Student: The target is a cupin 2 conserved barrel domain protein from Dethiosulfovibrio: MKDLFVDYSGVRPRLDNGDMVQKVLARGGKLMLAETAFPKKGAVLPDHSHDHEQVTYMVKGRLLFSVEGVRREIGPGDSVYIPANAVHGARVLEDGTVAVDAFTPQREDFLE

The binder is a nanobody, numbered sequentially, starting as: EVQLVESGGGLVQAGGSLRLSCVASGIIKSLYAMAWYRQPPGNERDWVATIYGSTTKYADSVKGRFTVSRDNAKNTLYLQMNSLEPEDTATYYCWDGSRNIWGQGTLVTVSS

In silico complex, binder last:
Amino acid sequence: MKDLFVDYSGVRPRLDNGDMVQKVLARGGKLMLAETAFPKKGAVLPDHSHDHEQVTYMVKGRLLFSVEGVRREIGPGDSVYIPANAVHGARVLEDGTVAVDAFTPQREDFLE
Amino acid sequence: EVQLVESGGGLVQAGGSLRLSCVASGIIKSLYAMAWYRQPPGNERDWVATIYGSTTKYADSVKGRFTVSRDNAKNTLYLQMNSLEPEDTATYYCWDGSRNIWGQGTLVTVSS
């Protein structure tokens, strides 16, 4: 049985590689929430796609975000919808940028 | 930690074929979200092909000529390149989208 409540202080990163620190937060059924922190500006998430629908919410900092060729800077409070199989990517514009992503279905590759 | 090593590059005449390999080392469950990019001499790195789960996608310039595939048992991503053109000359990189890591690249030179 998965815990319904996730204490952030107990969450270990699934990925920590100098450019990104990524944590899987609450998840269950068809939904997953993940947080990605970017310590340094200039990090790039290259254009890519996946079957999952995604919503990205900006917690702090700034990203140059692209979806299907449309580019826009997004900052705290902004959100972006990424349809299934839409090509998207990002460039980190500020140190300490943090975004939260919701996926449906869950990103199985984040659980490995 | 996971590392990616590309191989299979070399010199080939226009119209020829090459198969690139990207071998992932380290503790890996699958190559679920992988892609190929290329960097022509003096230019920026461009997306070529993506494989995510069962879905593949290709840049327009390579559709019908290039095929991406993977063999999870061997932790290897492949790029089959047919009908090569001089414009395909580039250093080819594999990218692990689950971990946002890159290989070191393999050079492909297509002569006329």

Where is the site?

Tutor: Mainly along the target's L45–H52 stretch and R107–E112 tail. All structures and outcomes here are computed, not measured. Each step is compared with the template, the best design so far.

Student: The binder's T55, in CDR2, grazes target D51. Would T55S beat the template?

Tutor: Probably not; they'd be even. Serine makes no lasting contact, so threonine's methyl seems dispensable.

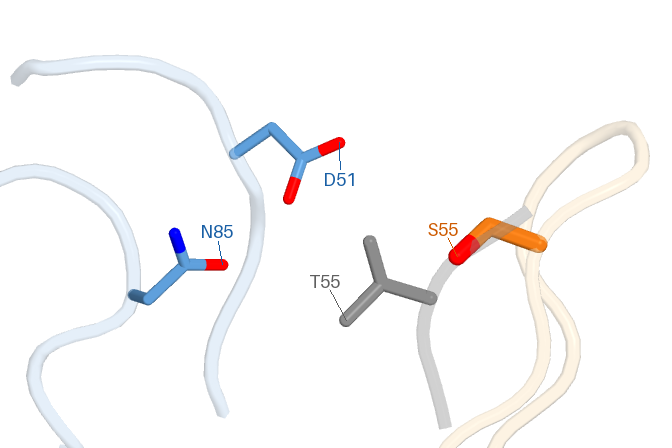
T55S near target D51 and N85, with the old side chain gray, the new orange and target residues blue. Throughout, dashed lines are the polar contacts of just the one model drawn; only those that persist from model to model count as bonds in the text.

Student: CDR2's Y52 lies against target H50, H52, R107 and D109, hydrogen-bonding to all but H50. Is Y52K better, worse or the same?

Tutor: Far worse, by prediction, with no reliable pose. Lysine presumably cannot replace the broad ring and its hydroxyl.

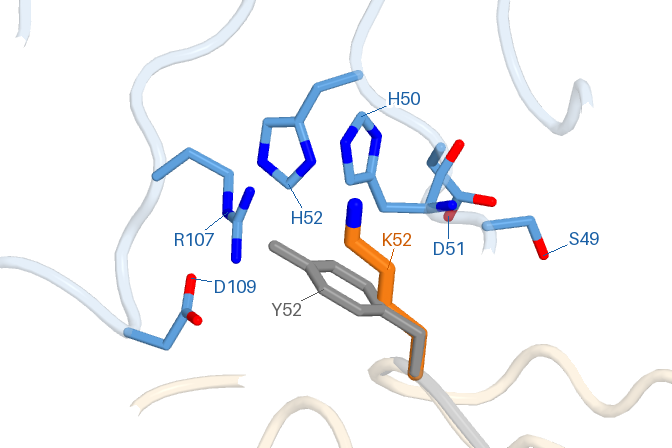
Y52K overlaid on the earlier pose, with target H50, H52, R107 and D109.

Student: Were the binder to carry T55I, where it brushes target D51, how would it fare?

Tutor: Likely worse, and its placement becomes uncertain. A larger, greasy group may suit this polar edge poorly.

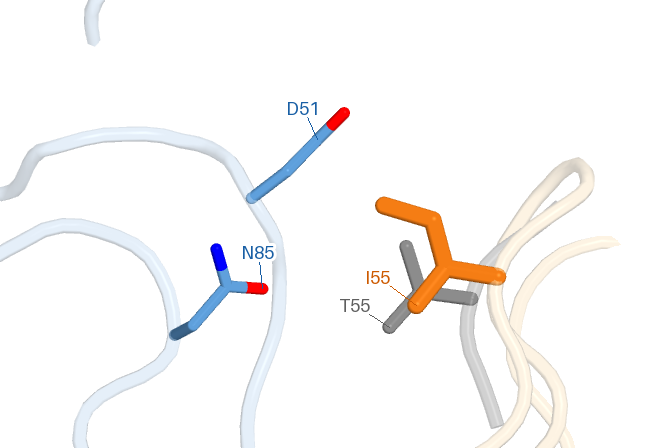
T55I beside target D51 and N85.

Student: CDR2's K57 hydrogen-bonds to the backbone of target N85. How does K57D compare in affinity?

Tutor: It is predicted to fall far short, with no dependable pose. Aspartate cannot donate that bond, and nearby target E68 may repel it.

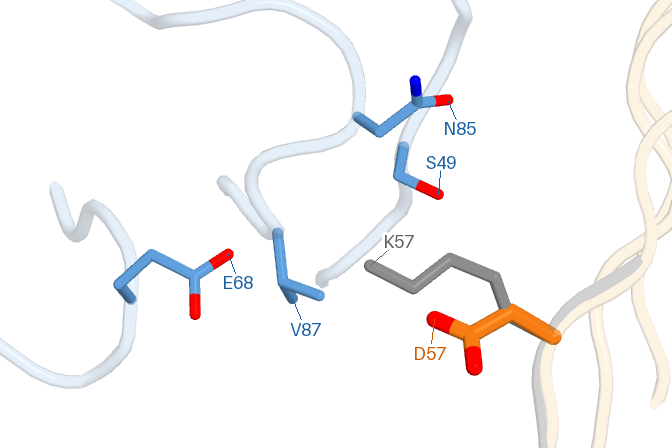
K57D overlaid on the earlier pose, with target E68, N85 and V87.

Student: CDR1's A33 just reaches target D109. How does A33H alter recognition?

Tutor: Predicted recognition improves, making this the template. Histidine hydrogen-bonds to target R107 and D109, probably filling polar space that alanine leaves empty. Binder Y52 also gains a bond to target E108's backbone.

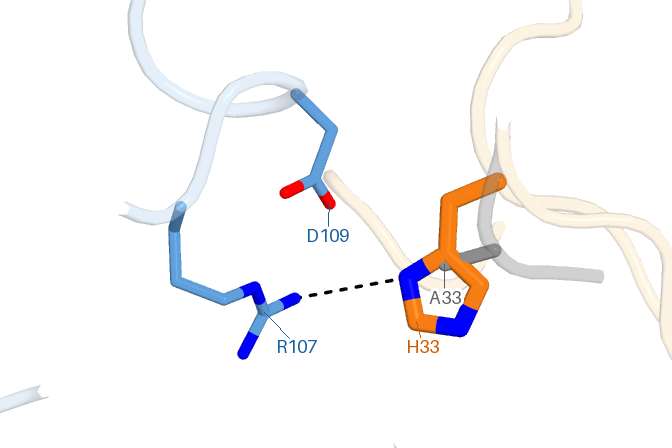
A33H with target R107 and D109.

Student: Binder T55 now has no stable contact. Would T55S beat this template?

Tutor: Probably not; they'd be even again. Serine finds no partner either, and threonine stays.

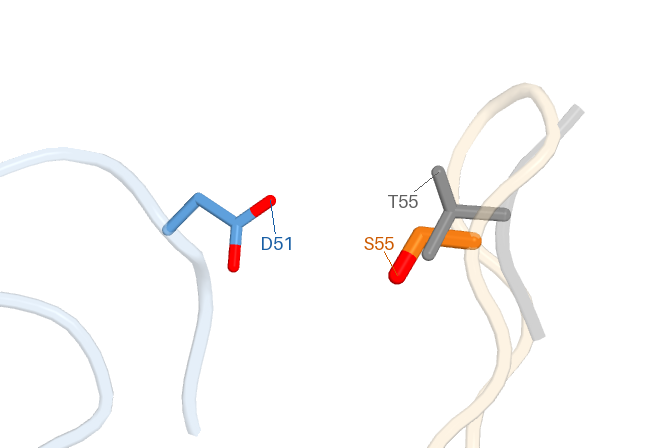
T55S near target D51.

Student: CDR1's Y32 rests on target E108 and D109, while CDR3's G97 skims target R107 and D109. Is Y32F with G97F better, worse or the same?

Tutor: Far worse in the prediction, with no convincing pose. Either the lost hydroxyl or the added bulk could be responsible.

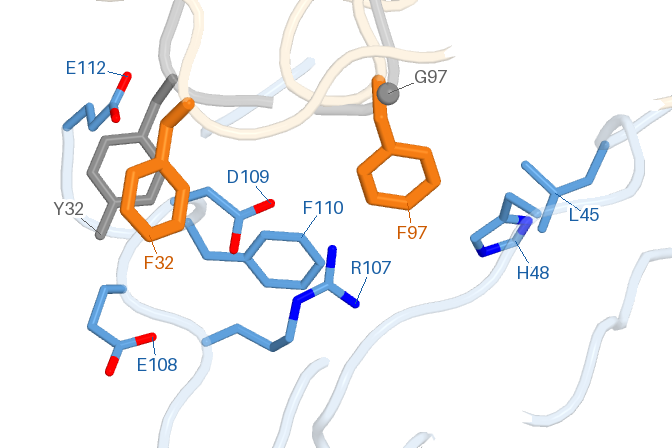
Y32F and G97F with target H48, R107, E108 and D109.

Student: How would the binder fare with G97V alone, at that slight contact with target R107 and D109?

Tutor: Likely far worse, again without a settled pose. Both replacements of G97 suggest little room there, or a backbone shape that needs glycine.

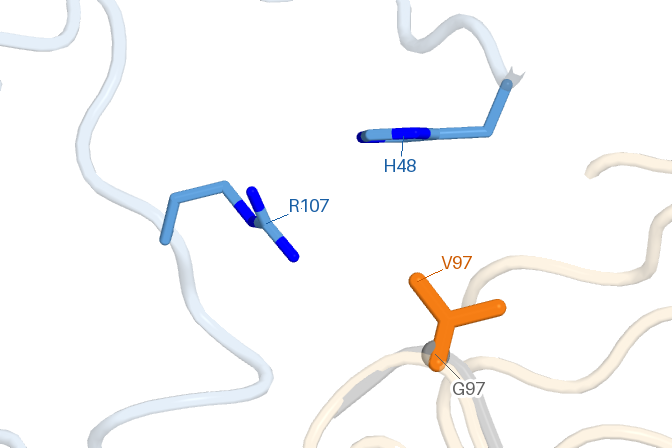
G97V overlaid on the earlier pose, with target H48 and R107.

Student: CDR3's W95 sits against target P46 and H48. How does W95M compare in affinity?

Tutor: It is expected to fall far short, and the pose is uncertain. Flexible methionine probably cannot match the flat face tryptophan offers those rings.

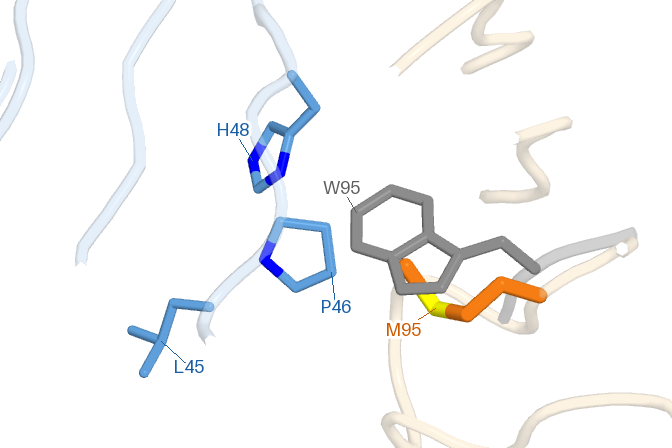
W95M with target L45, P46 and H48.

Student: How does Y32K alter recognition, given that tyrosine's contact with target E108 and D109?

Tutor: Modelled recognition improves, and this becomes the template. Lysine forms a salt bridge with target E108 and still touches D109, so charge complementarity is a plausible reason. Binder H33 shifts from target D109 toward H48 and the S49 backbone.

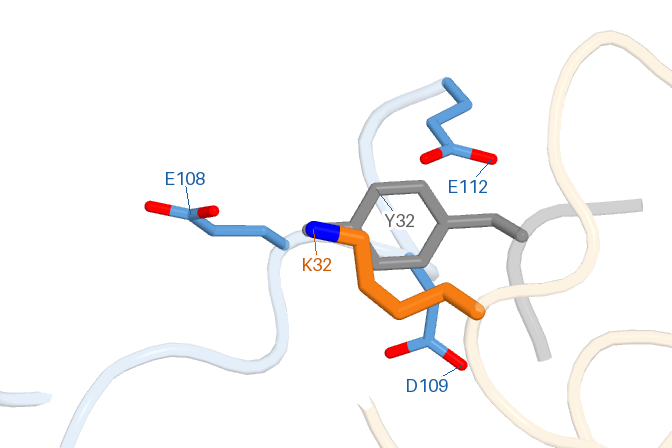
Y32K with target E108, D109 and E112.

Student: Binder Y52 still contacts target H50, H52 and R107, and hydrogen-bonds to D109. Would Y52F beat the template?

Tutor: Probably not; it would fall short. The ring keeps its packing but loses the hydrogen bond, suggesting the hydroxyl matters. Binder Y37 and W47 also lose packing against target D47.

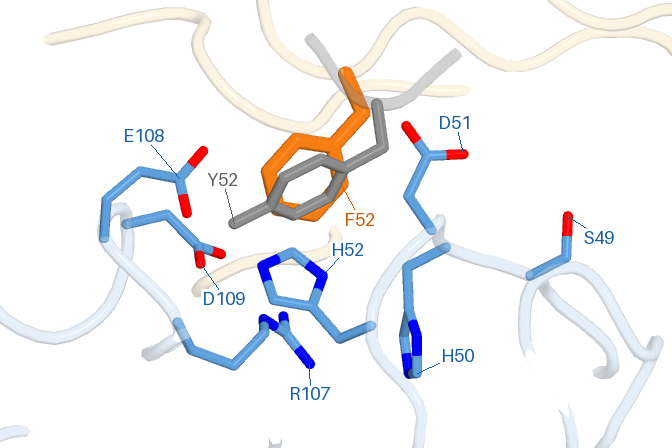
Y52F with target H50, H52, R107 and D109.

Student: Is Y52Q, replacing that same ring and hydroxyl, better, worse or the same?

Tutor: Worse, as computed. Glutamine hydrogen-bonds to target H52 and the D51 backbone but gives up R107 and D109. Polarity alone apparently cannot span both parts of the site.

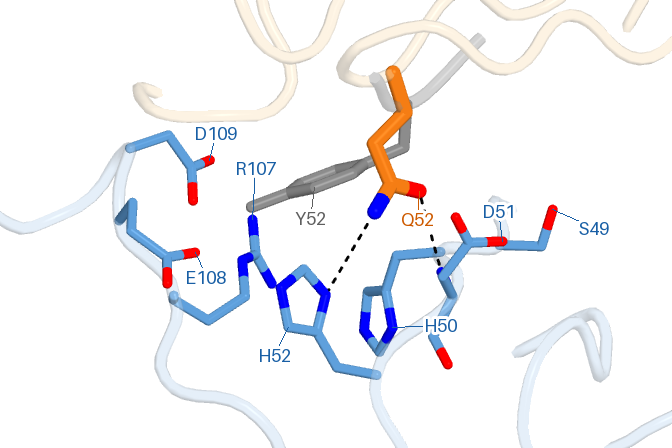
Y52Q with target H50, D51, H52, R107 and D109.

Student: Binder T55 now touches and hydrogen-bonds to target D51. How would T55D fare?

Tutor: Likely worse. The bond disappears and two negative charges sit close together, which probably costs more than binder K57's new salt bridge with target D51 repays.

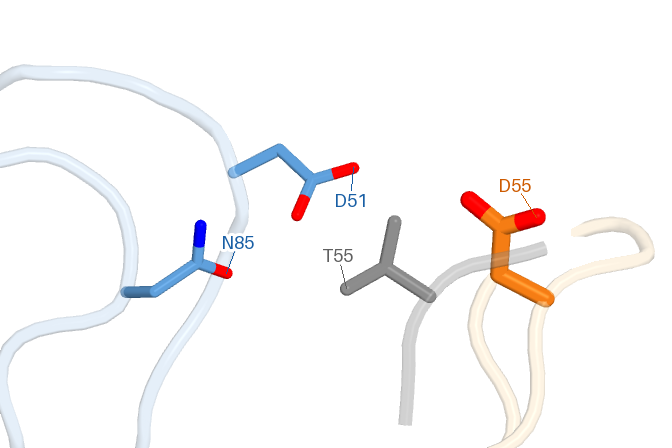
T55D beside target D51 and N85.

Student: Binder K57 now salt-bridges to target E68, bonds to the N85 backbone and leans on V87. How does K57H compare in affinity?

Tutor: It falls far short in the model. Histidine keeps the backbone bond but loses target E68 and V87. As with aspartate, lysine's reach and positive charge seem to be missed.

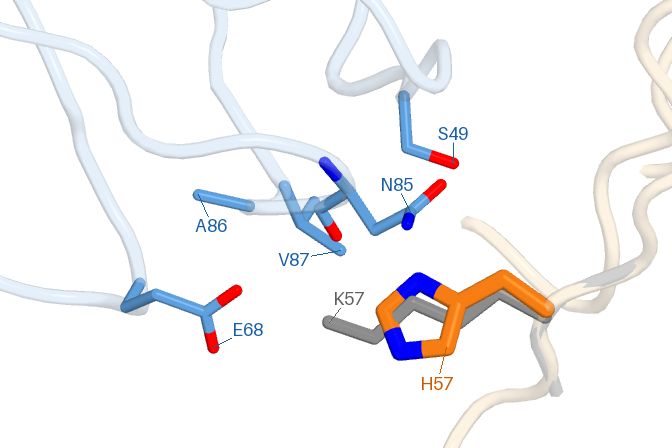
K57H with target E68, N85 and V87.

Student: How does Y52R alter recognition, where tyrosine spans target H50, H52, R107 and D109?

Tutor: Predicted recognition worsens sharply, leaving no trustworthy pose. Like lysine, arginine may be unwelcome beside target R107, despite the acidic D109.

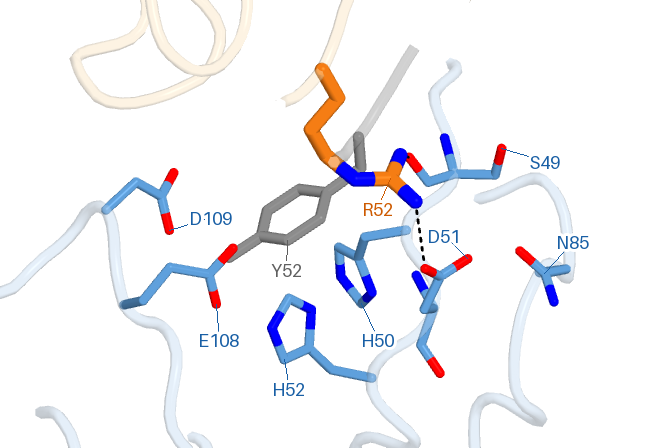
Y52R with target H50, D51, H52 and D109.

Student: CDR2's T50 touches target S49. CDR3's S98 hydrogen-bonds to target D109 and, through its own backbone, R14. Would T50Y with S98Y beat the template?

Tutor: Probably not; it would fall far short, with no clear pose. Large rings may crowd the interface, though neither mutation can be singled out.

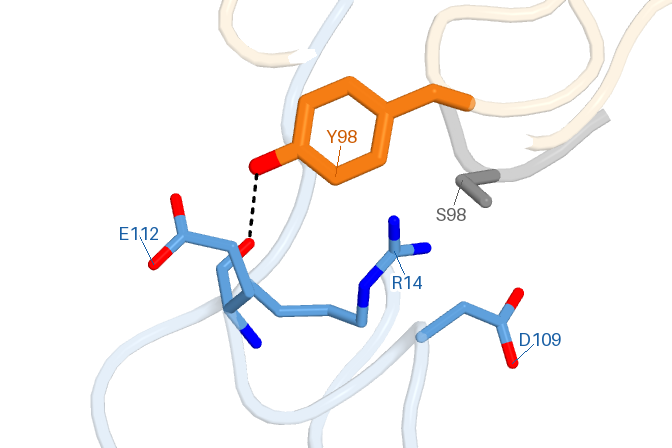
S98Y with target R14, D109 and E112.

Student: CDR1's K29 now has no persistent contact, and T55 bonds to target D51. Is K29G with T55S better, worse or the same?

Tutor: Better, by prediction, so both enter the template. Glycine grazes target E112, and serine brushes D51 and N85. These faint contacts don't explain the gain. T55S alone is neutral on earlier templates, which hints at K29G without isolating it.

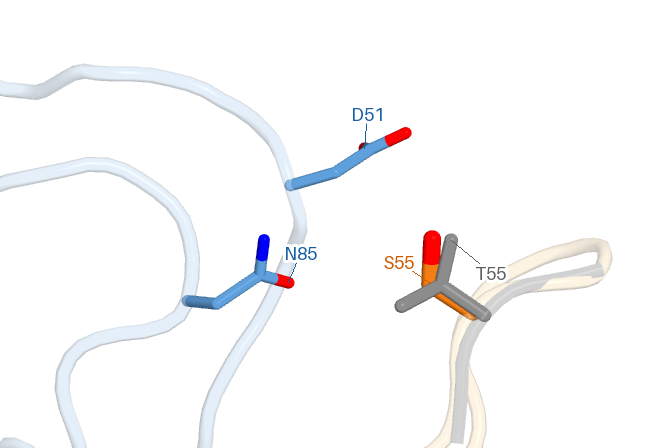
T55S beside target D51 and N85.

Student: Binder S55 skims target D51 and N85, and CDR3's N100 skims target L15, N17, D19 and M20. How would S55N with N100T fare?

Tutor: Likely far worse. Asparagine keeps the same light contacts, while threonine hydrogen-bonds to target N17 and rests on M20. The contacts explain neither the drop nor which mutation causes it.

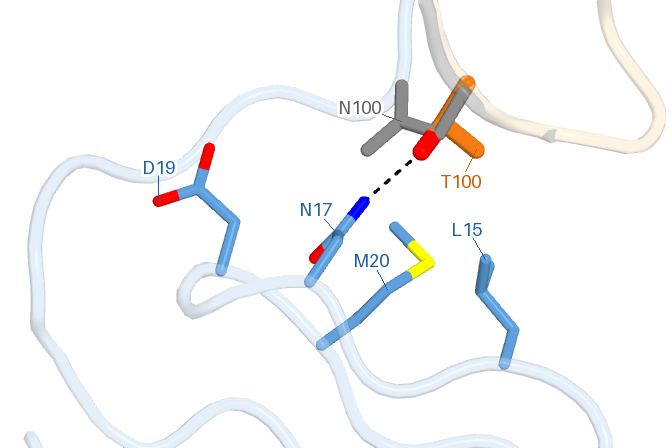
N100T with target L15, N17, D19 and M20.

Student: CDR1's S30 hydrogen-bonds to target E112. How does S30G compare in affinity?

Tutor: It is predicted to fall short. Glycine holds no contact, and the missing hydroxyl is the likely cost.

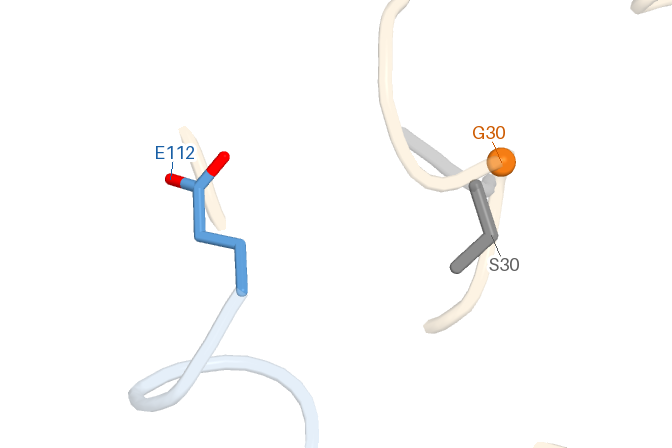
S30G near target E112.

Student: Which design is best overall?

Tutor: The one carrying K29G, Y32K, A33H and T55S, predicted to bind far better than the start, with a confidently modelled interface: EVQLVESGGGLVQAGGSLRLSCVASGIIGSLKHMAWYRQPPGNERDWVATIYGSSTKYADSVKGRFTVSRDNAKNTLYLQMNSLEPEDTATYYCWDGSRNIWGQGTLVTVSS

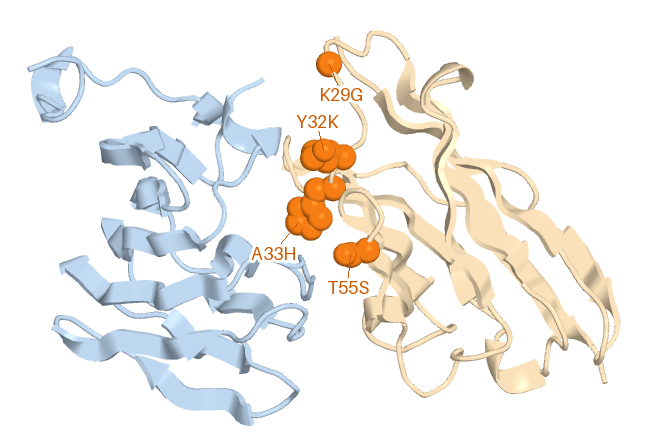
The final complex, with the target pale blue, the binder pale orange and the changed side chains as orange spheres.

Student: What does this target want from a binder?

Tutor: The predictions favor an aromatic centre with polar partners around it. Binder Y52 supplies both ring and hydroxyl between the target's histidines and tail. Binder W95 covers target L45, P46 and H48, with framework Y37, W47 and W102 packing nearby.

Around these, they favor histidine at binder position 33 for target H48, S49 and R107, a long positive side chain at 57 for target E68, and serines at 30 and 98 for target E112 and D109. Lysine suits position 32 beside the acidic tail, although the final model shows it touching target D109 without the E108 salt bridge.

They also favor glycine at binder position 97 and serine or threonine at 55, while glycine at 29 is supported only alongside T55S. Avoid acids at 55 or 57, a greasy side chain at 55, positive charge at 52, bulk at 97, and losing the rings at 52 or 95.